# Mutating a minibinder against an M24 family metallopeptidase

The starting design is a 93-residue helical minibinder that lies mostly across loops of its target, an M24 family metallopeptidase from Actinomycetes.

Target sequence: MIAEVFCLFGMHQTQHQVTIAVGDVHEDVERAAGVARASYDAGLKGLRANRKFDEVGEEMLEPVLAAGGWMRGPQIHGLNPLVPIARIPMNFGQLDHIERYPDLPGSVPAVDSDMIPEPGMTFAFEPSCGFGNRAVTIGGTVIVGDDGPAELNPYTAQLLRAG

Starting design: HHHLTPEEKRIVRHAIYFTRALIHILENKPGASNDKVTKILLVIIAMLIQLEEFLDDVDALYEIYKGGVKDRKKLEEVLKDALKRLEEALKNN

Modelled complex:
């Protein structure tokens, strides 16, 4: 089961998402969880006030590519719609219906990829990884601090287990 | 009457985020480069194309993209219609 929770305060929002396994866990789910956690850890290590957003996004993508996993949506994006920051690790050729739209480019471009985060900025970490028809998405809201990101939702940055 | 999966809800929320952002730019930042506007438009198309119920919106946005994003007023109209439908879809799920 995958769940996302949002909380809105003024124009700003927070976000976290969790995957919960019920009962026995398929090996592909265990593997996807490990890869998604590695992506999350890369984000915690890389997100700093002195680094370009795109570099962090690339570092978060690397564990998924190295494992041969698939993903959907961004690993990291902004939480303020007035600052449209995201990296979308998808090619248009991977999307359904793409044959209807032949003039689209090969890749989905990053937005504001050379922006450098400032202390106090908030981001959503939502790395996902899938194998076959099974996927895990984890993460939460982080706040850029002087010594790296502060996690608002550390408990959702893992596969949770019930039953 | 069409229920969104949790995954589709996530895509809808991303689409809302970028659609609001581009509308804001079109209304408040007339000096924004065509390159930046086009990049955000392509992200929106990538989110919406994954949603069967929004392919008509993709068709409209794609025609604006093919035209080189010259008609920013038409772009804003299409984006606002899509946003309304995205917000309704999320509210009903």
């Amino acid at each position: 089961m995958i769940a996302e929770v949002f909380c809105l305060f003024g124009m700003h929002q927070t976000q976290h998402q969790v995957t919960i396994a019920v009962g026995d866990v398929h090996e592909d789910v265990e593997r996807a969880a490990g890869v998604a956690r590695a992506s999350y850890d890369a984000g915690l290590k890389g997100l700093r006030a002195n680094r370009k957003f795109d570099e962090v996004g690339e570092e978060m993508l690397e564990p998924v590519l190295a494992a041969g996993g698939w993903m959907r949506g961004p690993q990291i994006h902004g939480l303020n719609p007035l600052v449209p920051i995201a990296r979308i690790p998808m090619n248009f050729g991977q999307l359904d219906h793409i044959e209807r739209y032949p003039d689209l480019p090969g890749s989905v471009p990053a937005v504001d990829s050379d922006m450098i985060p400032e202390p106090g900025m908030t981001f959503a970490f939502e790395p996902s990884c899938g194998f076959g028809n099974r996927a895990v998405t984890i993460g939460g809201t982080v706040i850029v601090g002087d010594d790296g990101p502060a996690e608002l939702n550390p408990y959702t940055a893992q596969l949770l287990r019930a039953g | 009457h069409h229920h969104l999966t949790p995954e589709e809800k996530r895509i809808v929320r991303h689409a809302i985020y970028f659609t609001r952002a581009l509308i804001h730019i079109l209304e408040n930042k007339p000096g924004a480069s065509n390159d930046k506007v086009t990049k955000i438009l392509l992200v929106i198309i990538a989110m919406l194309i994954q949603l069967e119920e929004f392919l008509d919106d993709v068709d409209a946005l794609y025609e604006i993209y093919k035209g080189g994003v010259k008609d920013r007023k038409k772009l804003e109209e299409v984006l606002k219609d899509a946003l309304k439908r995205l917000e309704e879809a999320l509210k009903n799920n």

Binder helix 1 sits along the target's Pro74–Ile88 stretch, helix 2 covers hydrophobic target residues such as Phe92 and Val111, and helix 3 meets target Arg100–Leu104. All structures and binding outcomes here are computed, not measured. Each variant is built on and compared with the reference, the best design so far.

## I49L

Binder Ile49, in helix 2, packs against target Leu95, His97, Ile98 and Tyr101. How does I49L affect the predicted favourability of binding?

Result: It is essentially unaffected, and the reference stays. Leucine trades target His97 and Ile98 for Phe92, suggesting that either hydrophobic shape suits this patch.

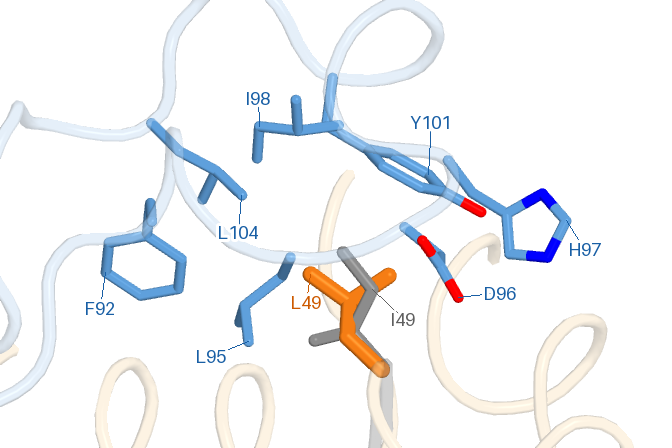
I49L near target Phe92, Leu95 and Tyr101, with the old side chain gray, the new one orange and target residues blue. Dashes in these pictures mark polar contacts in a single prediction; some don't hold up in repeat predictions, and the text doesn't count them.

## Y17F, A21S and M47F

In binder helix 1, Tyr17 hydrogen-bonds to the target backbone at Gly78, Asn80 and Val83, and Ala21 touches target Pro84. Binder Met47, in helix 2, meets target Ile88. Is predicted binding preserved, improved or reduced by these mutations?

Result: Improved, and this variant becomes the reference. Phe17 gives up the hydrogen bonds and packs against target His77, Leu79 and Pro81. Ser21 hydrogen-bonds to the target's Pro81 backbone, and Phe47 reaches target Pro74. Better packing may contribute, but no single mutation can be credited.

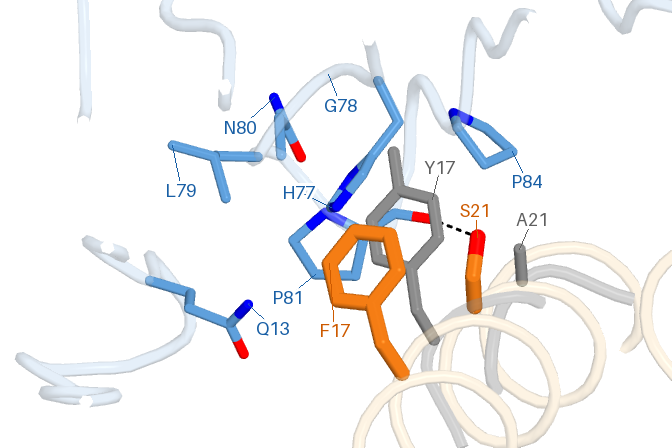
Y17F and A21S near target His77, Leu79, Pro81 and Pro84.

## F17M

Binder Phe17 rests on target His77, Leu79 and Pro81. Could F17M cost the binder some grip?

Result: Yes, the predicted grip loosens, so Phe17 stays. Methionine retains only target His77, and neighbouring binder residues lose packing. A flexible chain probably cannot replace the ring's broad face.

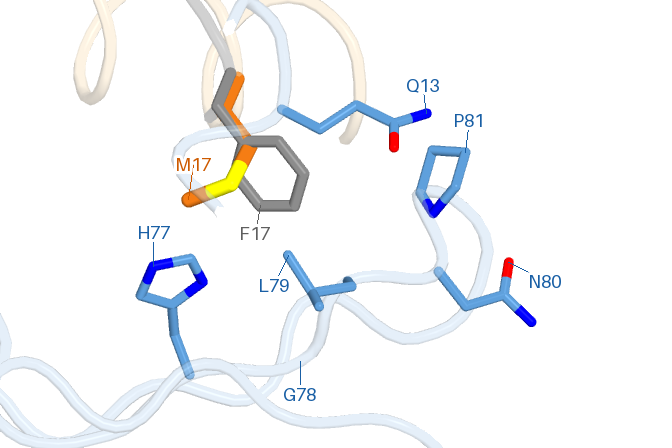
F17M near target His77, Leu79 and Pro81.

## Y62V

Binder Tyr62, in helix 3, touches target Tyr101, Asp103 and Leu104 and hydrogen-bonds to the Asp103 backbone. Does binding survive Y62V intact?

Result: Yes, it is predicted to, though the reference is kept. Valine still touches target Tyr101 and Leu104. A new salt bridge from binder Lys66 to target Asp103 may offset the lost hydrogen bond.

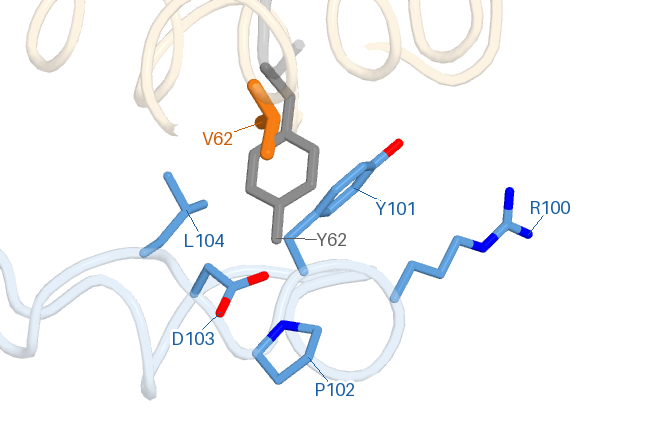
Y62V near target Tyr101, Asp103 and Leu104.

## F17L

Could F17L, replacing the binder ring that lies on target His77, Leu79 and Pro81, give a tighter hold?

Result: No, the predicted hold is far looser, and the mutation is dropped. Leucine touches only target Pro81, while binder Phe18 slips off target His77 and Pro84. Hydrophobicity alone seems insufficient here.

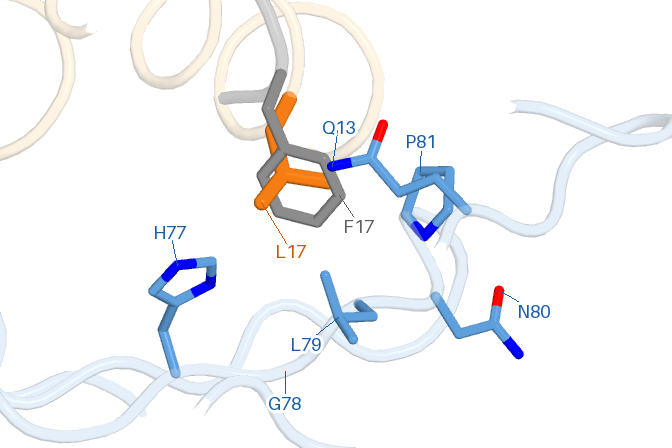
F17L near target His77, Leu79 and Pro81.

## I40F

Binder Ile40, in helix 2, contacts target Pro84 and Val111. How does I40F affect the predicted favourability of binding?

Result: It goes down, so Ile40 stays. Phenylalanine keeps the same partners, but binder Phe18 and Ser21 lose target Pro84. The bulkier ring may nudge helix 1 away.

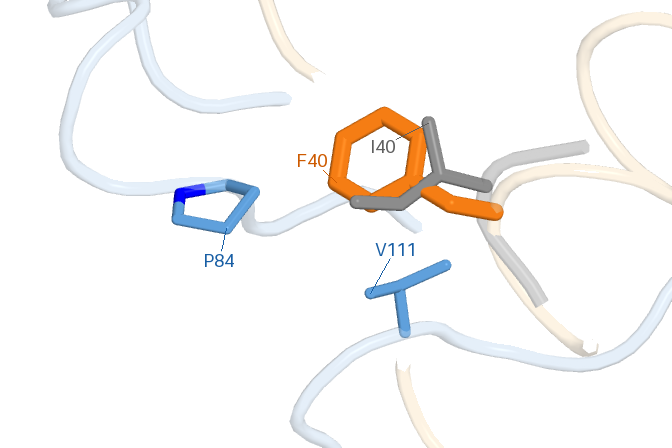
I40F near target Pro84 and Val111.

## E7P, F17M and E52R

Binder Glu7, in helix 1, forms a salt bridge with target Arg72, Phe17 packs on target His77, Leu79 and Pro81, and loop residue Glu52 hydrogen-bonds to target His97. Do these mutations preserve, improve or reduce predicted binding?

Result: They reduce it and are discarded. Pro7 has no stable partner, Met17 keeps only target His77, and Arg52 just grazes target His97. F17M is unfavourable alone, so the effect of the others is unclear.

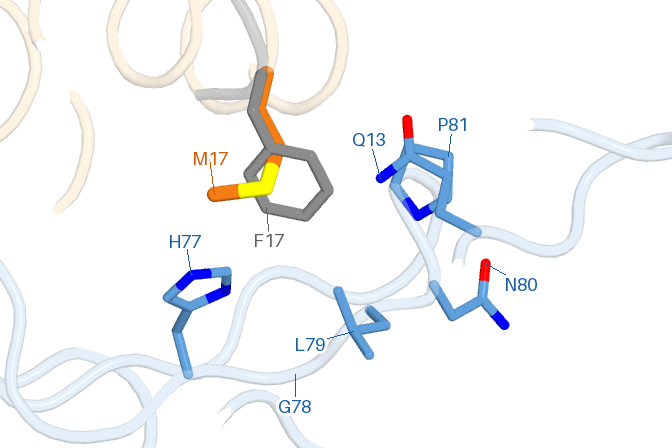
F17M near target His77, Gly78, Leu79 and Pro81.

## R10Q, F17H and S21A

In binder helix 1, Arg10 hydrogen-bonds to the target's Gly73 backbone but sits beside the like-charged target Arg72. Binder Phe17 covers target His77, Leu79 and Pro81, and Ser21 meets target Pro81 and Pro84. Could these mutations cost some grip?

Result: No, the predicted grip stays about the same, and the reference stands. Gln10 hydrogen-bonds to target Gln17, and Ala21 touches target Pro84. His17 packs on target Leu79 and hydrogen-bonds to the Gly78 backbone. Another flat ring may suffice, though relieved charge repulsion could mask a loss.

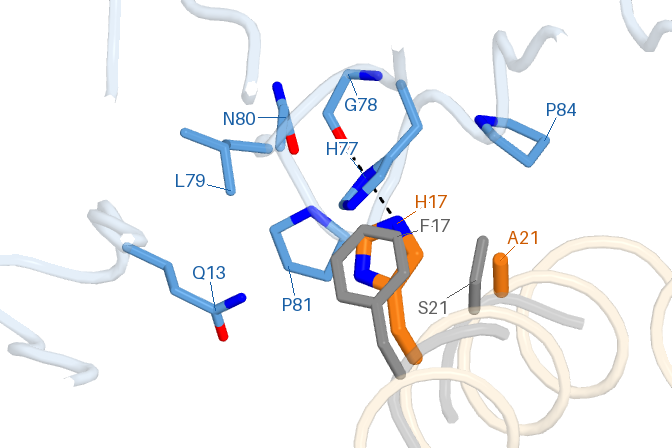
F17H and S21A near target Gly78, Leu79 and Pro84.

## V43L

Binder Val43, in helix 2, sits against target Ile88. Does binding survive V43L intact?

Result: No, it is predicted to weaken, so Val43 stays. Leucine still touches target Ile88, but binder Phe18 loses that residue and Phe17 loses target His77. The longer side chain probably crowds its neighbours.

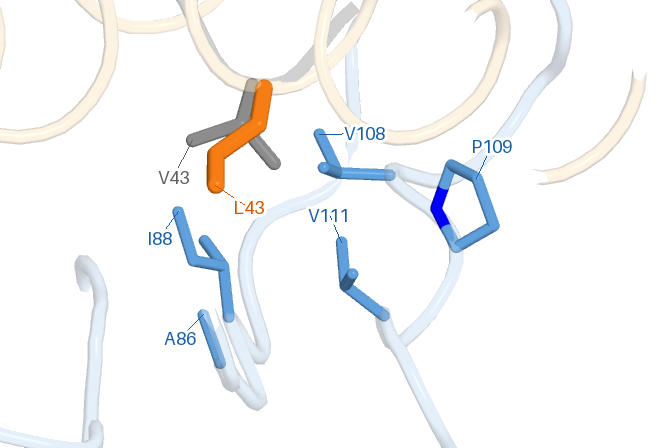
V43L near target Ala86, Ile88 and Val108.

## F17S, L42K and I49D

Binder Phe17 contacts target His77, Leu79 and Pro81. In helix 2, Leu42 covers target Phe92, Pro105 and Pro109, and Ile49 covers target Leu95, His97, Ile98 and Tyr101. Could these mutations tighten the hold?

Result: No, the predicted hold is far looser, and the variant is dropped. It cannot be placed reliably on the target, so its contacts are unknown. Removing a ring while putting charges against hydrophobic surfaces is a plausible cause.

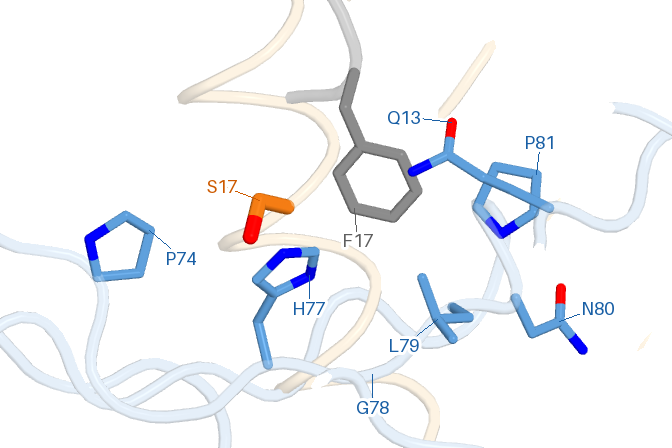
F17S near target His77, Leu79 and Pro81, with the variant laid onto the earlier design's pose.

## K36I

Binder Lys36, in helix 2, forms a salt bridge with target Asp112. How does K36I affect the predicted favourability of binding?

Result: It hardly changes, and the reference stays. Isoleucine only brushes target Pro84, so the salt bridge appears dispensable.

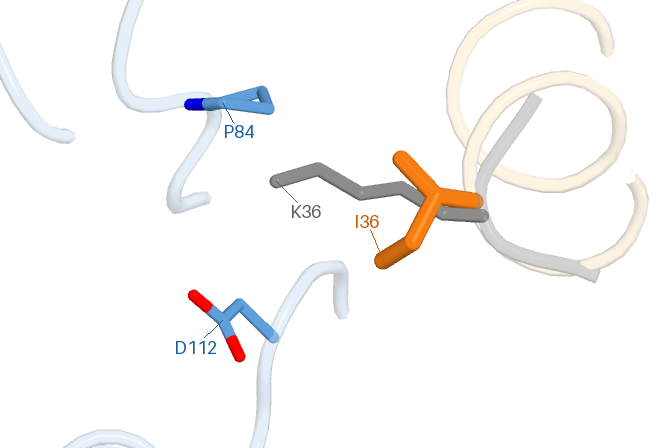
K36I near target Pro84 and Asp112.

## F18N

Binder Phe18, in helix 1, packs against target His77, Pro84, Ala86 and Ile88. Is predicted binding preserved, improved or reduced following F18N?

Result: Reduced, so Phe18 stays. Asparagine makes no lasting contact, and binder Phe17, Ser21 and Phe47 lose packing too. It is probably too small and polar for this mostly hydrophobic surface.

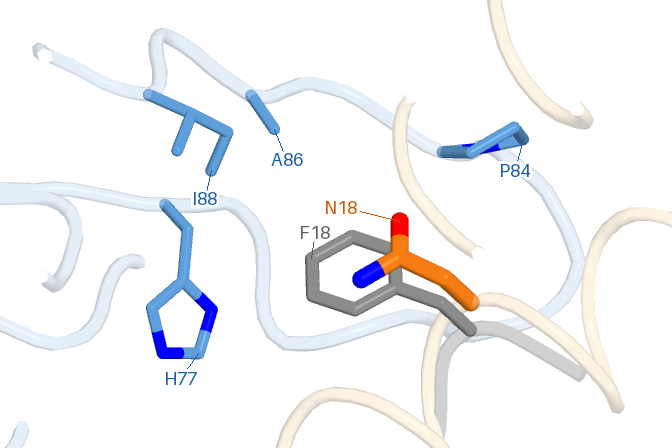
F18N near target His77, Pro84, Ala86 and Ile88.

## F47Y

Binder Phe47 touches target Pro74 and Ile88. Could F47Y cost some grip?

Result: No, the predicted grip is much as before, and the reference is kept. Tyrosine only skims target Arg72, Gly73 and Pro74. New contacts from helix 1, including binder Phe18 with target Ile85, may compensate.

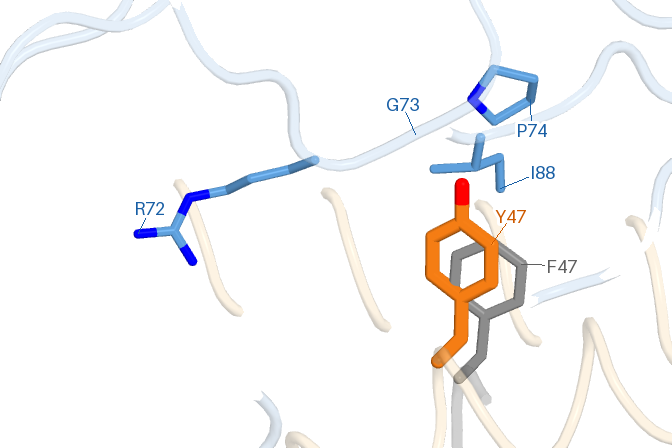
F47Y near target Arg72, Gly73, Pro74 and Ile88.

## I25V, K29Q and K36Y

Binder Ile25, in helix 1, touches target Pro84, loop residue Lys29 hydrogen-bonds to the target's Leu82 backbone, and Lys36 pairs with target Asp112. Does binding survive these mutations intact?

Result: No, it is predicted to weaken greatly, and they are discarded. Val25 keeps its partner, but Gln29 and Tyr36 make only glancing contact, and binder Phe18 and Ser21 lose packing. Since K36I is tolerated, the lost salt bridge alone is an unlikely explanation.

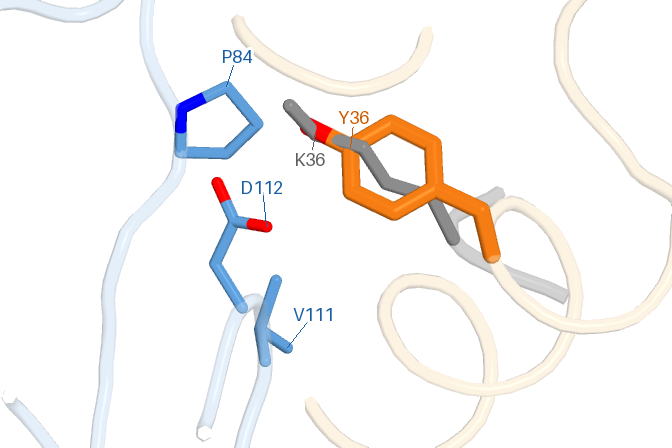
K36Y near target Pro84, Val111 and Asp112.

## F17P

Binder Phe17 lies mid-helix against target His77, Leu79 and Pro81. Could F17P give a tighter hold?

Result: No, the predicted hold is looser, so Phe17 stays. Proline makes no consistent contact, probably lacking the reach, and may distort the helix. The contacts do not explain why leucine fares worse still.

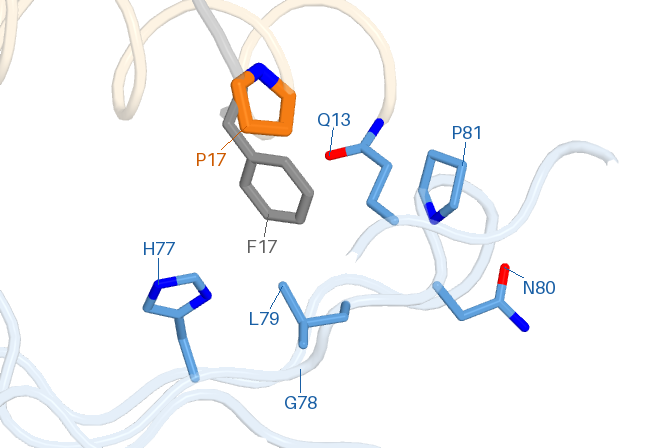
F17P near target His77, Leu79 and Pro81.

## F18V

Binder Phe18 spans target His77, Pro84, Ala86 and Ile88. How does F18V affect the predicted favourability of binding?

Result: It goes down, and the mutation is dropped. Valine touches only target Ile85. Taken with F18N, this suggests that the position needs size, which a small hydrophobic residue cannot supply.

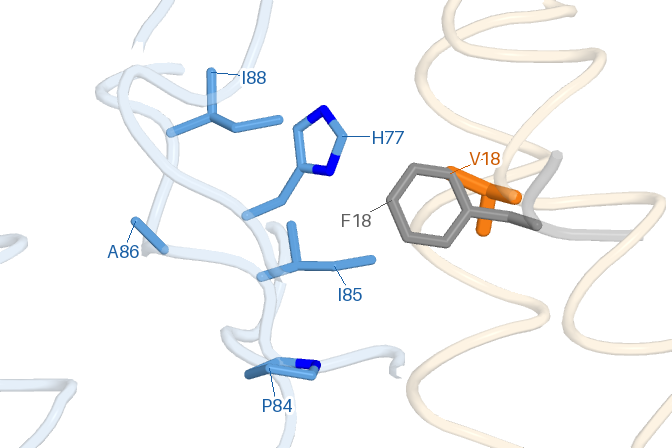
F18V near target His77, Pro84, Ile85 and Ile88.

## L55E

Binder Leu55, in helix 3, packs against target His97 and Arg100. Is predicted binding preserved, improved or reduced following L55E?

Result: Improved, and this variant becomes the reference. Glutamate leaves target His97 but still packs on Arg100 and adds a salt bridge to it. Complementing that positive charge is the likely benefit.

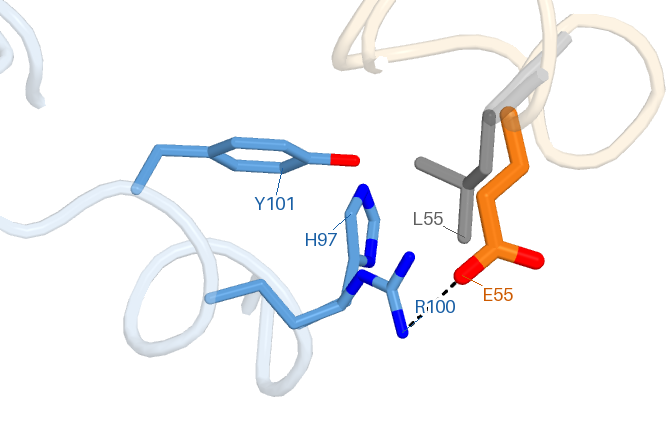
L55E near target His97, Arg100 and Tyr101.

## S21V, H24V and K36H

Binder Ser21 touches target Pro81, His24 in the same helix has no regular partner, and Lys36 contacts target Val111 and Asp112. Could these mutations cost some grip?

Result: No, the predicted grip stays similar, and the reference stands. Neither valine makes a stable contact, and His36 just grazes target Val111 and Asp112. Binder Phe17 gains target Val83, possibly offsetting small losses.

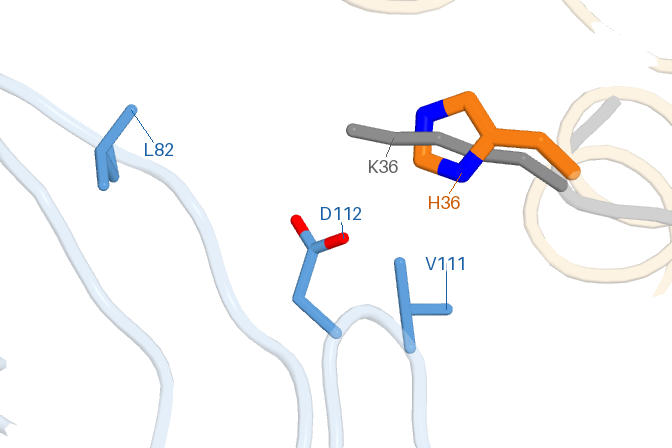
K36H near target Leu82, Val111 and Asp112.

## The overall best design

The best design carries Y17F, A21S, M47F and L55E. It is predicted to bind far better than the start, with a confidently modelled interface.

Final sequence: HHHLTPEEKRIVRHAIFFTRSLIHILENKPGASNDKVTKILLVIIAFLIQLEEFEDDVDALYEIYKGGVKDRKKLEEVLKDALKRLEEALKNN

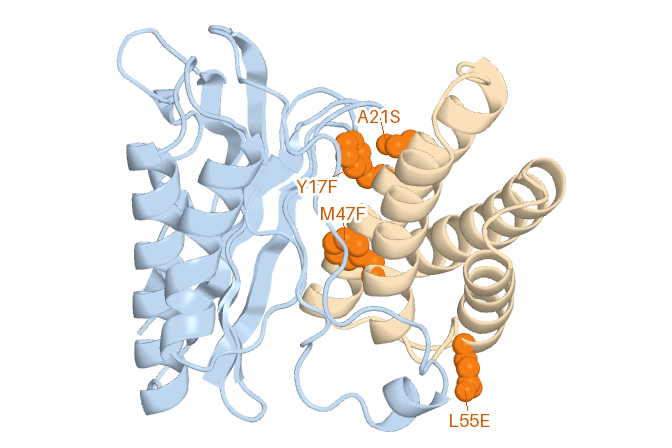
The final complex, with the target pale blue, the binder pale orange and side chains that differ from the start as orange spheres.

## What this target wants

The predictions favour aromatic rings at binder positions 17 and 18, facing target His77, Leu79 and Ile85. Phenylalanine suits both, and histidine at 17 is tolerated in one combination. Along helix 2 they favour modest hydrophobic side chains: Ile40 against target Val111, Val43 against target Ile88, and isoleucine or leucine at 49 near target Phe92 and Tyr101. In helix 3 they favour glutamate at 55, joining binder Asp59 against target Arg100.

Binder positions 36, 47 and 62 appear more forgiving, accepting isoleucine, tyrosine and valine respectively. The predictions argue against non-aromatic residues at 17, smaller ones at 18 and extra bulk at 40 or 43. Less certainly, since those mutations come only in combination, they argue against charges at 42 and 49.